Student: The target is a CdiI immunity protein domain-containing protein from Luteibacter: MNEQLVRALIDVCVFLEYSGDDVIEPDAAVKAFEDLAATLQSAEPSVQRELRSEISRQASSFGPGTSSFVEHLADHIGLHGAE

The starting antibody Fv, numbered sequentially along its heavy (HC) and light (LC) chains, is: VH: EVQLVQSGPELKKPGASVKVSCKASGYTSTKRALNWVRQAPGQGLEWMGWIDLETGKPTYADDFKGRFVFSLDTSVSTAYLQISSLKAEDTAVYYCERGIFTSNWGQGTLVTVSS VL: DIQVTQSPSSLSASVGDRVTITCITSTDILFGLNWYQQKPGKVPKLLISGASRLQPGVPSRFSGSGSGTDFTLTISSLQPEDVATYYCLQERGDTATFGQGTKVEIK

Folding the sequences together gives this model.
């Protein structure tokens, strides 16, 4: 799994989650995240498992507060592969 | 952009307490860590810990577990650093810092502890 | 806590010189390293986040590289306005640690 592609994905999810209402309207942020999650869930299960693994590997690099969100991001997206 | 405005300089005697404030203004708050950083005169930066702006839960670096307490008053968008039993070595500039996408620093608060 | 070793503690170079500052961590932090500049009497300013991402408004002569345990800040052509102390900050989970700083001066 390409590290930079996954990091870019995580960065977008962090932006959607933590931007203030004056930056992103809350319902728009929810919709964007739901659409992103639906697209990722349509990938093959092996790709979803690889993505989950790489998200988990990168999580601690995001520092105080943000690392916890990233650590649970694969579950929030509903990615396959909690095996 | 959030702006962080800190309280003014403090002159204290050993054994006293001090409470430094850090007020956010400018736009809607993001749910993010607020960090506290110390810089003694002529010395480097020291990360003291952070407070979770959503839960109010503090986390302290090892060297700052004890006399240092972080707190939050969300009703006025203000974080606090309280230092008890002040020592001469607590003389420093104390910064609050916040940011996910950018790094926003308060202007710093000089705390001077001398007999 | 993760140990951070920043080197050198100070350096002196001529205008136009290439300057390299390094930070080494005691454990793998992947890309969780930031670089700050602090000019005398000023608050610190973020230059580089996530090992290599240049912050908006920072001159392109600044670059960051490395991952894992070995990280480098490079100034490709030192300018008079770059006189400052530079700090790395490692971030991992709920903790962070600054390097001890590198004071950069012009000869």
């Amino acid at each position: 799994m390409n590290e930079q592609l996954v990091r870019a994905l995580i960065d977008v999810c962090v932006f959607l989650e933590y931007s203030g209402d004056d930056v992103i309207e809350p319902d728009a942020a929810v919709k964007a995240f739901e659409d992103l999650a639906a697209t990722l869930q349509s990938a093959e299960p092996s790709v979803q498992r690889e993505l989950r693994s790489e998200i988990s590997r990168q999580a601690s690099s995001f520092g105080p507060g943000t690392s916890s969100f990233v650590e649970h991001l694969a579950d929030h997206i509903g990615l396959h592969g909690a095996e | 952009e959030v702006q962080l405005v800190q309280s003014g300089p403090e002159l204290k005697k050993p054994g006293a307490s001090v409470k430094v404030s850090c007020k956010a203004s400018g736009y809607t708050s993001t749910k993010r860590a607020l960090n506290w950083v110390r810089q003694a005169p002529g010395q480097g930066l020291e990360w003291m810990g952070w407070i979770d702006l959503e839960t109010g839960k503090p986390t302290y670096a090892d060297d700052f577990k004890g006399r240092f307490v972080f707190s939050l008053d969300t009703s006025v968008s203000t974080a606090y650093l309280q230092i008890s039993s002040l020592k001469a070595e607590d003389t420093a500039v104390y910064y609050c810092e916040r940011g996910i996408f950018t790094s926003n620093w308060g202007q710093g608060t000089l705390v001077t502890v001398s007999s | 806590d993760i140990q951070v070793t920043q080197s050198p503690s100070s350096l002196s170079a001529s205008v136009g010189d290439r300057v390299t500052i390094t930070c080494i961590t005691s454990t793998d932090i992947l890309f969780g390293l930031n670089w700050y500049q602090q000019k005398p009497g000023k608050v610190p300013k973020l230059l580089i986040s996530g090992a290599s991402r240049l912050q908006p408004g920072v001159p392109s002569r600044f670059s960051g590289s490395g991952s894992g345990t070995d990280f480098t800040l490079t100034i490709s052509s030192l300018q008079p306005e770059d006189v400052a102390t530079y700090y790395c900050l490692q971030e991992r989970g709920d903790t962070a640690t600054f390097g001890q700083g590198t004071k950069v001066e012009i000869k």

Every structure and effect described here is a computed prediction rather than a measurement.

The first round is LC E91Q, where the glutamate rests against target G63 and P64. True or false: this change strengthens predicted binding.

Tutor: True, predicted binding improves, and this becomes the reference, the best design so far, on which the next change is made. The glutamine keeps target G63, while both it and HC A33 lose target P64. These contacts don't explain the gain, though a neutral amide may be easier to bury here than a charge.

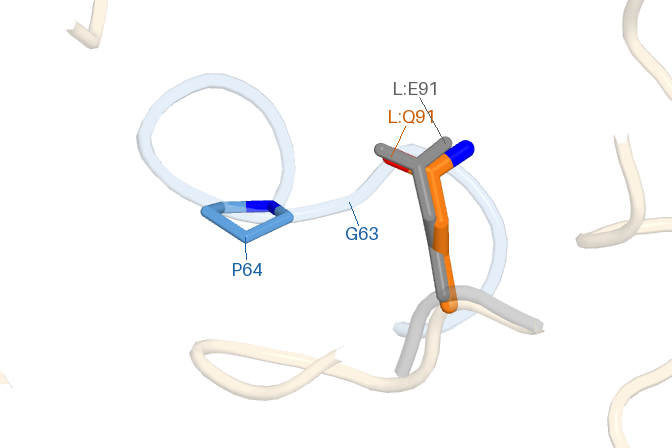
LC E91Q beside target G63 and P64, with the old side chain gray, the new one orange and target residues blue. Throughout, dashed lines are the polar contacts of just the one model drawn; the text counts only contacts that most of the models share.

Student: HC I100 lies against target Y18. Is the HC I100V variant predicted to be the better binder?

Tutor: No, it is predicted to be comparable, so the reference keeps isoleucine. Valine still reaches target Y18, although HC F101 loses touch with target D11. Isoleucine's extra carbon appears to add little.

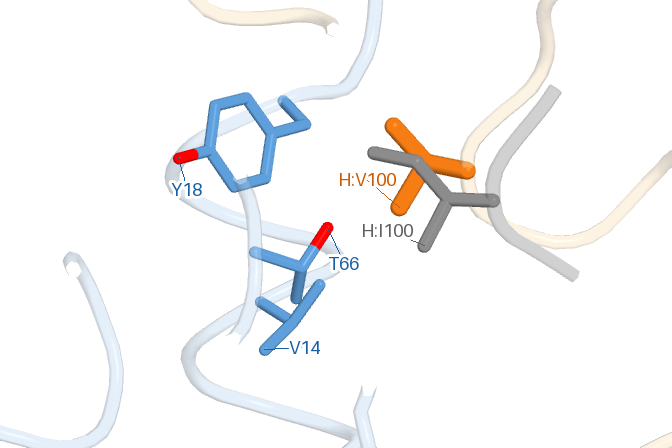
HC I100V with target V14, Y18 and T66.

Student: HC F101 touches target D11, V14 and F15. Can you tell me whether binding gets worse or better with HC F101L?

Tutor: Most likely neither, by the prediction, and the reference stands. Leucine meets target V14, F15, Y18 and S19, and HC I100 picks up target T66. This largely hydrophobic patch seems to accept a branched side chain as readily as a ring.

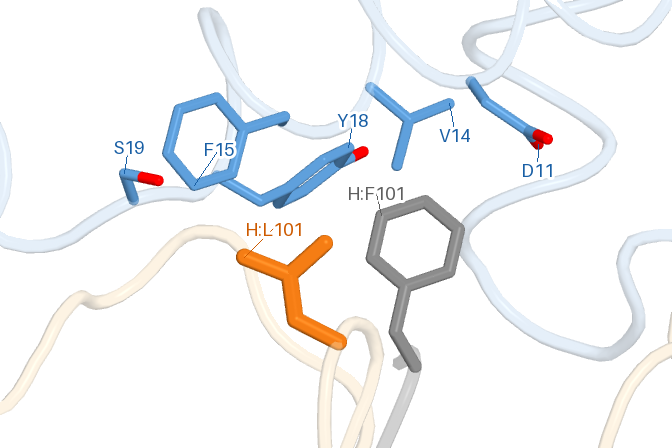
HC F101L with target D11, V14, F15, Y18 and S19.

Student: LC G50 hydrogen-bonds through its backbone to target R7. True or false: LC G50L strengthens predicted binding.

Tutor: True, modelled binding improves, and the change joins the reference. The backbone bond survives, and the new side chain settles against target R7 and F62. The LC F31 backbone also gains a hydrogen bond to target S61, and LC Q91 bonds to that serine's backbone. Leucine probably fills space that glycine leaves empty, which may steady the neighbouring loops.

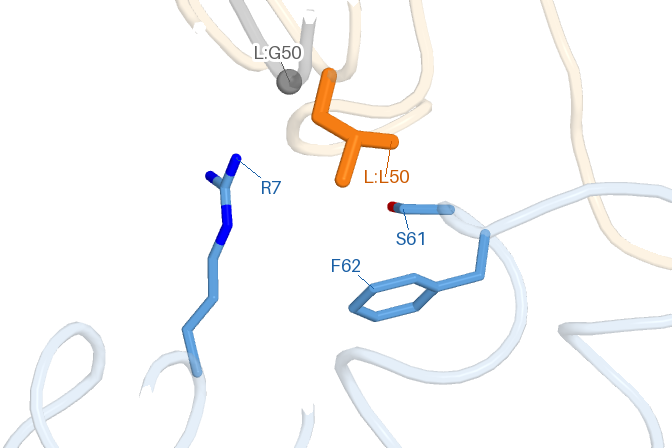
LC G50L with target R7, S61 and F62.

Student: The next round is LC R53Q/G93T. The arginine forms a salt bridge with target D11 but sits near the like charge of target R7, and the glycine's backbone bonds to target S60 and S67. Is this variant predicted to bind better?

Tutor: No, it is predicted to be far worse, and neither change is kept. Glutamine makes a hydrogen bond to target D11 in place of the salt bridge, threonine keeps the backbone bonds, and LC L30 loses target Q58. The missing charge pair may be costly, or threonine may strain a loop shape suited to glycine. This round cannot separate the two.

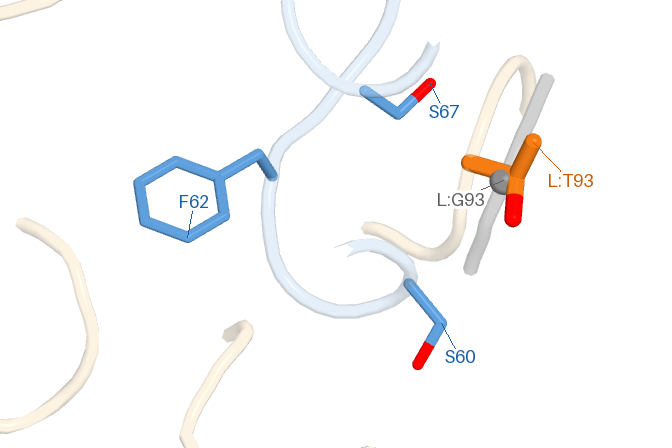
LC G93T with target S60, F62 and S67.

Student: In the present reference, HC F101 contacts target V14, F15 and Y18. Does binding get worse or better with HC F101L on this background?

Tutor: Most likely neither, as computed, so phenylalanine stays. Leucine covers the same residues plus target S19, and HC R32 gains a hydrogen bond to the backbone of target Y18. The two hydrophobic side chains again look interchangeable, and added contacts need not mean a better design.

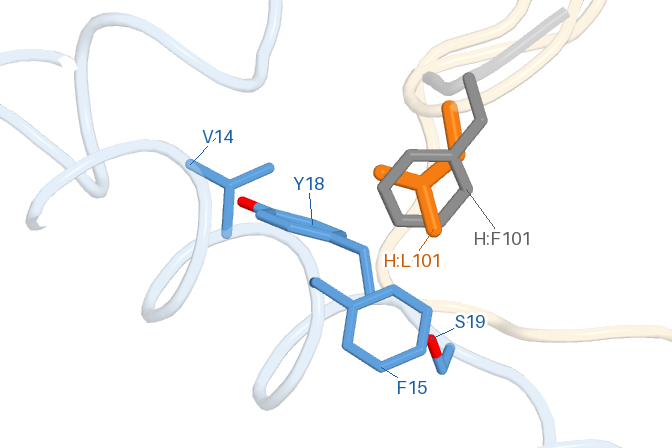
HC F101L with target V14, F15, Y18 and S19.

Student: LC F31 nestles among target R7, Q58, S61 and F62, with a backbone hydrogen bond to that serine. True or false: LC F31K strengthens predicted binding.

Tutor: False; predicted binding gets far weaker, and the change is dropped. The variant has no reliably modelled position on the target, so there are no new contacts to read. Lysine plausibly fails to replace the ring's broad surface while bringing a positive charge toward target R7.

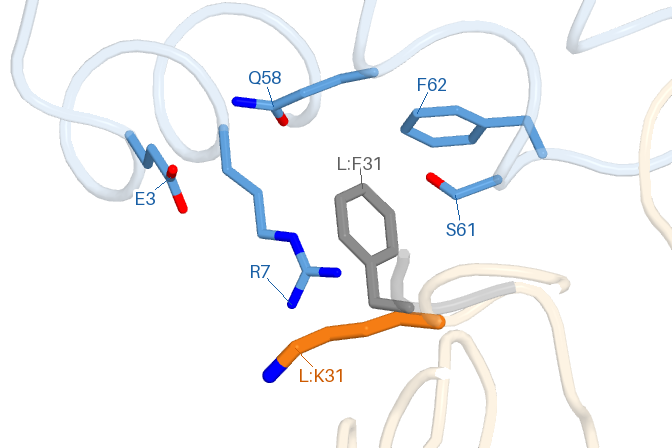
LC F31K with target E3, R7, Q58, S61 and F62.

Student: HC R32 leans on target Y18, and HC F101 on target V14, F15 and Y18. Is HC R32N/F101L predicted to be the better binder?

Tutor: Yes, it is predicted better, and both changes enter the reference. Asparagine only grazes target Y18, while leucine keeps the ring's partners. HC Y27 gains packing and a hydrogen bond with target D21, and HC I100 reaches target G65. Since HC F101L alone is neutral on the same background, HC R32N seems to matter, by itself or together with the leucine. A shorter side chain may let the nearby loops settle closer.

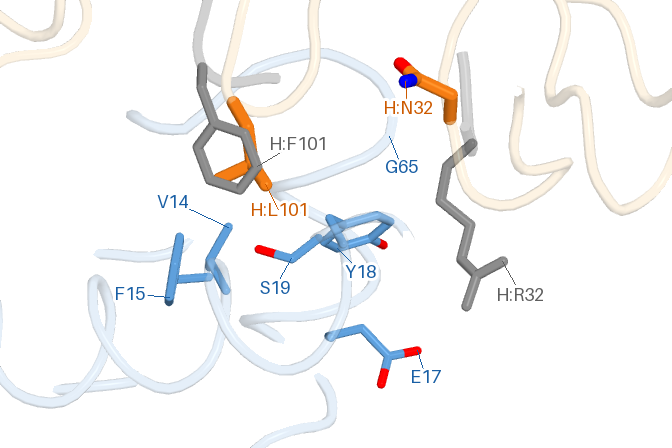
HC R32N/F101L with target V14, F15, E17, Y18, S19 and G65.

Student: HC W50 covers target P64 and G65. Can you tell me whether binding gets worse or better with HC W50L?

Tutor: Worse, most likely, according to the prediction, so tryptophan remains. Leucine touches only target P64, and HC Y27 loses target D22. New contacts from the HC K31 backbone to target Y18 and from HC I100 to target T66 do not compensate. A wide, flat ring probably suits this proline and glycine stretch better.

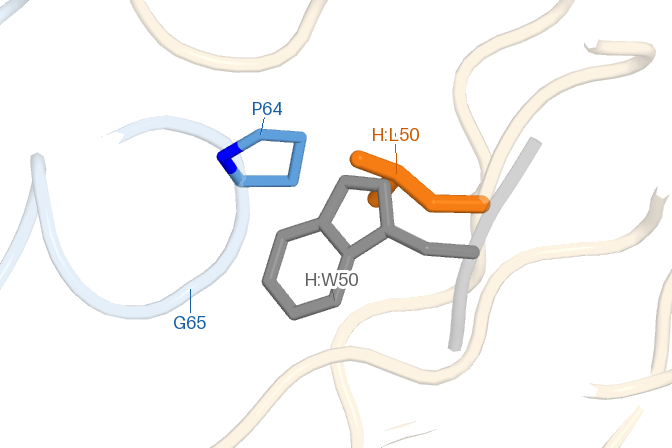
HC W50L with target P64 and G65.

Student: This round is HC Y27R/LC F31S. The tyrosine lies along target G20, D21 and D22, hydrogen-bonding to D21, and the phenylalanine contacts target R7, Q58, S61 and F62. True or false: the pair strengthens predicted binding.

Tutor: False; computed binding is far weaker, and the reference holds. Arginine forms a salt bridge with target D22, but serine scarcely reaches target S61. Hydrogen bonds from LC I29 to target S61 and LC Q91 to target F62 disappear, and HC I100 shifts from target G65 to T66. Losing the LC ring is a likely cause, given LC F31K, though neither change is isolated here.

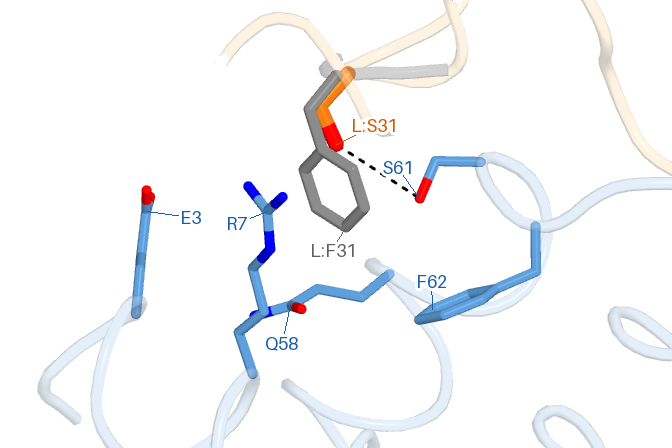
LC F31S with target E3, R7, Q58, S61 and F62.

Student: HC I100 now touches target Y18 and G65. Is HC I100W predicted to be the better binder?

Tutor: No, it is predicted worse and is set aside. Tryptophan contacts target Y18 and S19, giving up G65, while neighbouring HC L101 loses target V14 and Y18. The bulky ring seems to push its neighbour off the hydrophobic patch.

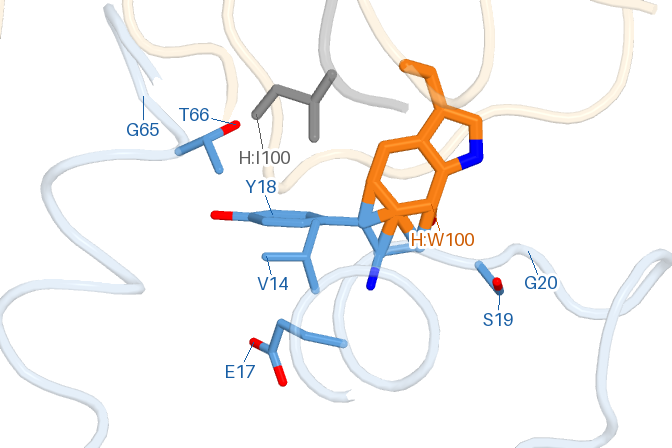
HC I100W with target V14, E17, Y18, S19, G20, G65 and T66.

Student: HC I100F replaces that same isoleucine against target Y18 and G65. Does binding get worse or better?

Tutor: Worse is the expectation, so isoleucine stays. Phenylalanine reaches target V14, Y18 and T66, and HC A33 gains target P64. However, HC L101 loses target V14, and HC Y27 loses packing and a hydrogen bond with target D21. With valine tolerated earlier and both aromatics unfavorable, this position appears to have a size limit.

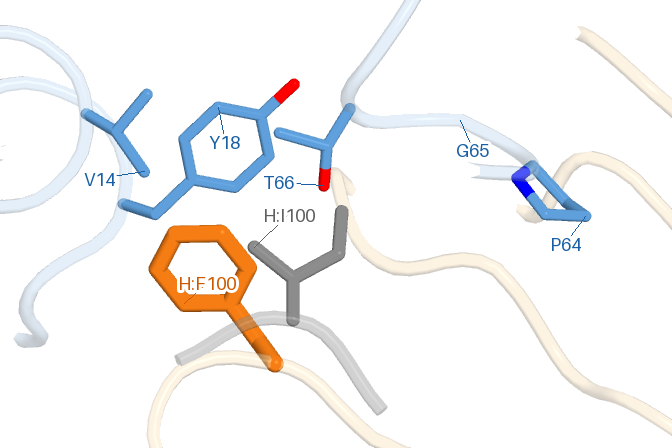
HC I100F with target V14, Y18, P64, G65 and T66.

Student: LC L30 rests on target R57 and Q58, and LC F31 on target R7, Q58, S61 and F62. True or false: LC L30W/F31L strengthens predicted binding.

Tutor: False; predicted binding falls sharply, and both changes are discarded. The modelled complex is too uncertain to assign contacts. Tryptophan may crowd the target helix, or leucine may be a poor substitute for the flat ring, and either or both could be responsible.

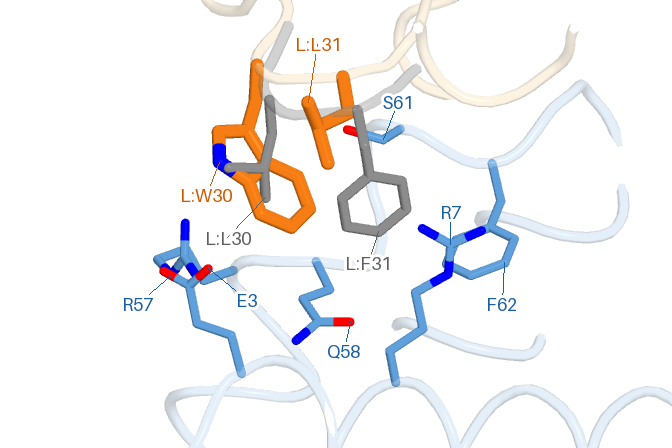
LC L30W/F31L with target E3, R7, R57, Q58, S61 and F62.

Student: HC L101 sits against target V14, F15 and Y18. Is HC L101D predicted to be the better binder?

Tutor: No, it is predicted far worse, and leucine is retained. Aspartate just brushes target V14, HC I100 loses target G65, and LC Q91 loses its bond to the target F62 backbone. A patch that accepts phenylalanine or leucine probably penalizes a short, charged group, which must shed water without finding a positive partner.

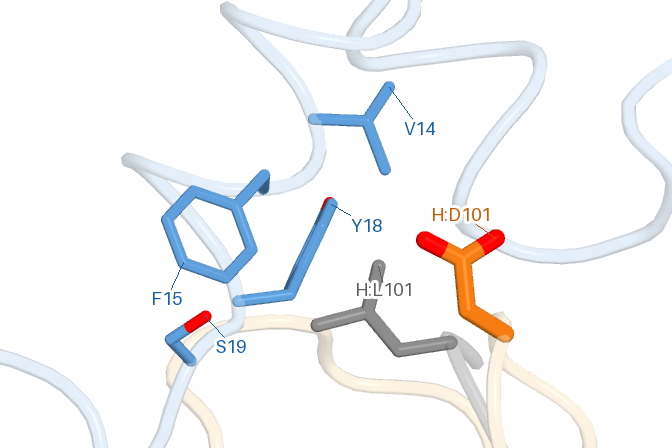
HC L101D with target V14, F15, Y18 and S19.

Student: LC Q91 now hydrogen-bonds to the backbone of target S61 and F62 and touches target G63. Can you tell me whether binding gets worse or better with LC Q91E?

Tutor: Most likely worse, as modelled, so glutamine stays. Glutamate contacts target G63 and P64 but makes neither hydrogen bond. An amide can donate hydrogen bonds to backbone carbonyls and a carboxylate cannot, which may explain the preference. The direction agrees with the first round.

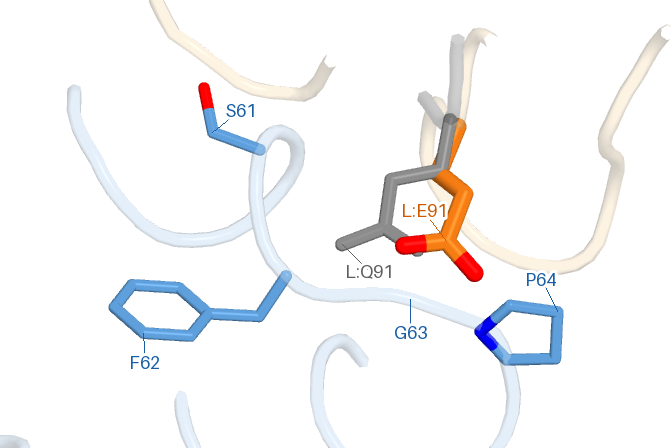
LC Q91E with target S61, F62, G63 and P64.

Student: HC Y27 spans target G20, D21 and D22, bonding to both the side chain and backbone of D21. True or false: HC Y27H strengthens predicted binding.

Tutor: False; predicted binding is essentially unchanged, and the reference keeps tyrosine. Histidine touches only target D22, without those hydrogen bonds. They may be worth little because water can satisfy the same groups.

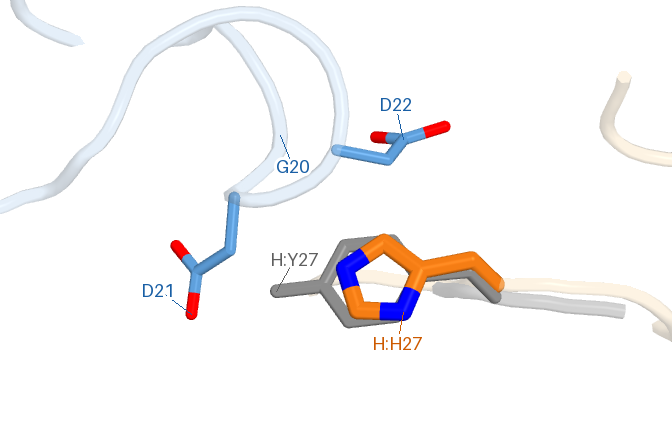
HC Y27H with target G20, D21 and D22.

Student: HC Y27S puts a serine in place of that tyrosine along target G20, D21 and D22. Is it predicted to be the better binder?

Tutor: No, it is predicted comparable and is not carried forward. Serine hydrogen-bonds to target D22. Since even so small a residue suffices, ring packing on this acidic loop appears dispensable.

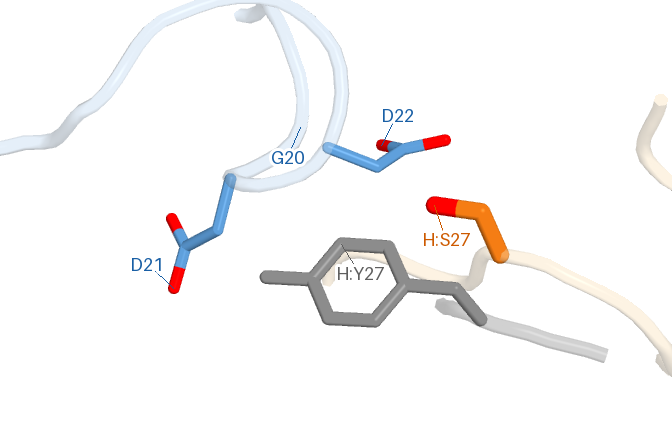
HC Y27S with target G20, D21 and D22.

Student: LC G32 makes only glancing contact with target S61. Does binding get worse or better with LC G32Q?

Tutor: Far worse, the prediction suggests, so glycine remains. No dependable arrangement of the complex emerges, leaving no contacts to explain the loss. There may be no room for glutamine, or the loop may need glycine's flexibility to place LC F31.

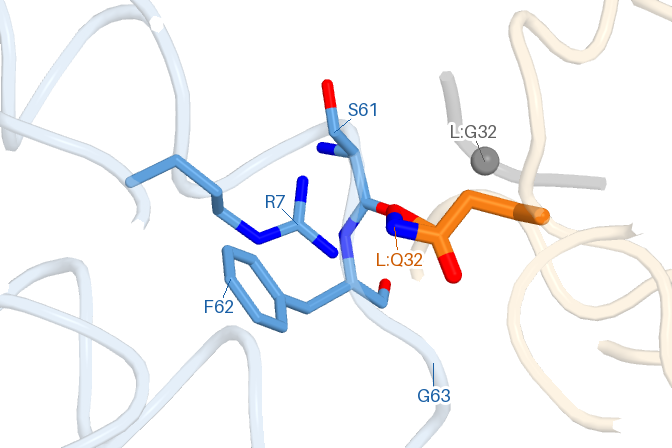
LC G32Q with target R7, S61, F62 and G63.

Student: Which design is best overall?

Tutor: It carries HC R32N/F101L and LC G50L/E91Q, and is predicted to bind far better than the start, with a confidently modelled interface: VH: EVQLVQSGPELKKPGASVKVSCKASGYTSTKNALNWVRQAPGQGLEWMGWIDLETGKPTYADDFKGRFVFSLDTSVSTAYLQISSLKAEDTAVYYCERGILTSNWGQGTLVTVSS VL: DIQVTQSPSSLSASVGDRVTITCITSTDILFGLNWYQQKPGKVPKLLISLASRLQPGVPSRFSGSGSGTDFTLTISSLQPEDVATYYCLQQRGDTATFGQGTKVEIK

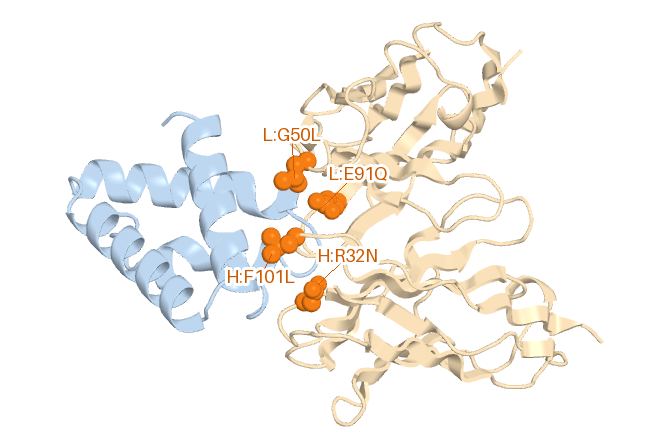
The whole final complex, with the target pale blue, the binder pale orange and side chains that differ from the start as orange spheres.

Student: What does this target want from a binder?

Tutor: The predictions favor hydrophobic cover in two places. Around target R7 and F62, they favor phenylalanine at LC 31 and leucine at LC 50, supported by a neutral hydrogen-bond donor, glutamine, at LC 91. On target V14, F15 and Y18, they favor leucine or phenylalanine at HC 101, beside a compact isoleucine or valine at HC 100. Tryptophan at HC 50 suits target P64 and G65, and asparagine is preferred to arginine at HC 32, at least alongside HC L101. HC 27 is forgiving, accepting tyrosine, histidine or serine.

They argue against negative charge at HC 101 or LC 91, aromatic bulk at HC 100, leucine at HC 50 and glutamine in place of LC G32. Every variant lacking LC F31 fares far worse, although only the lysine change is isolated. LC R53, paired with target D11, and LC G93 are also best kept, since changing them together sharply weakens predicted binding.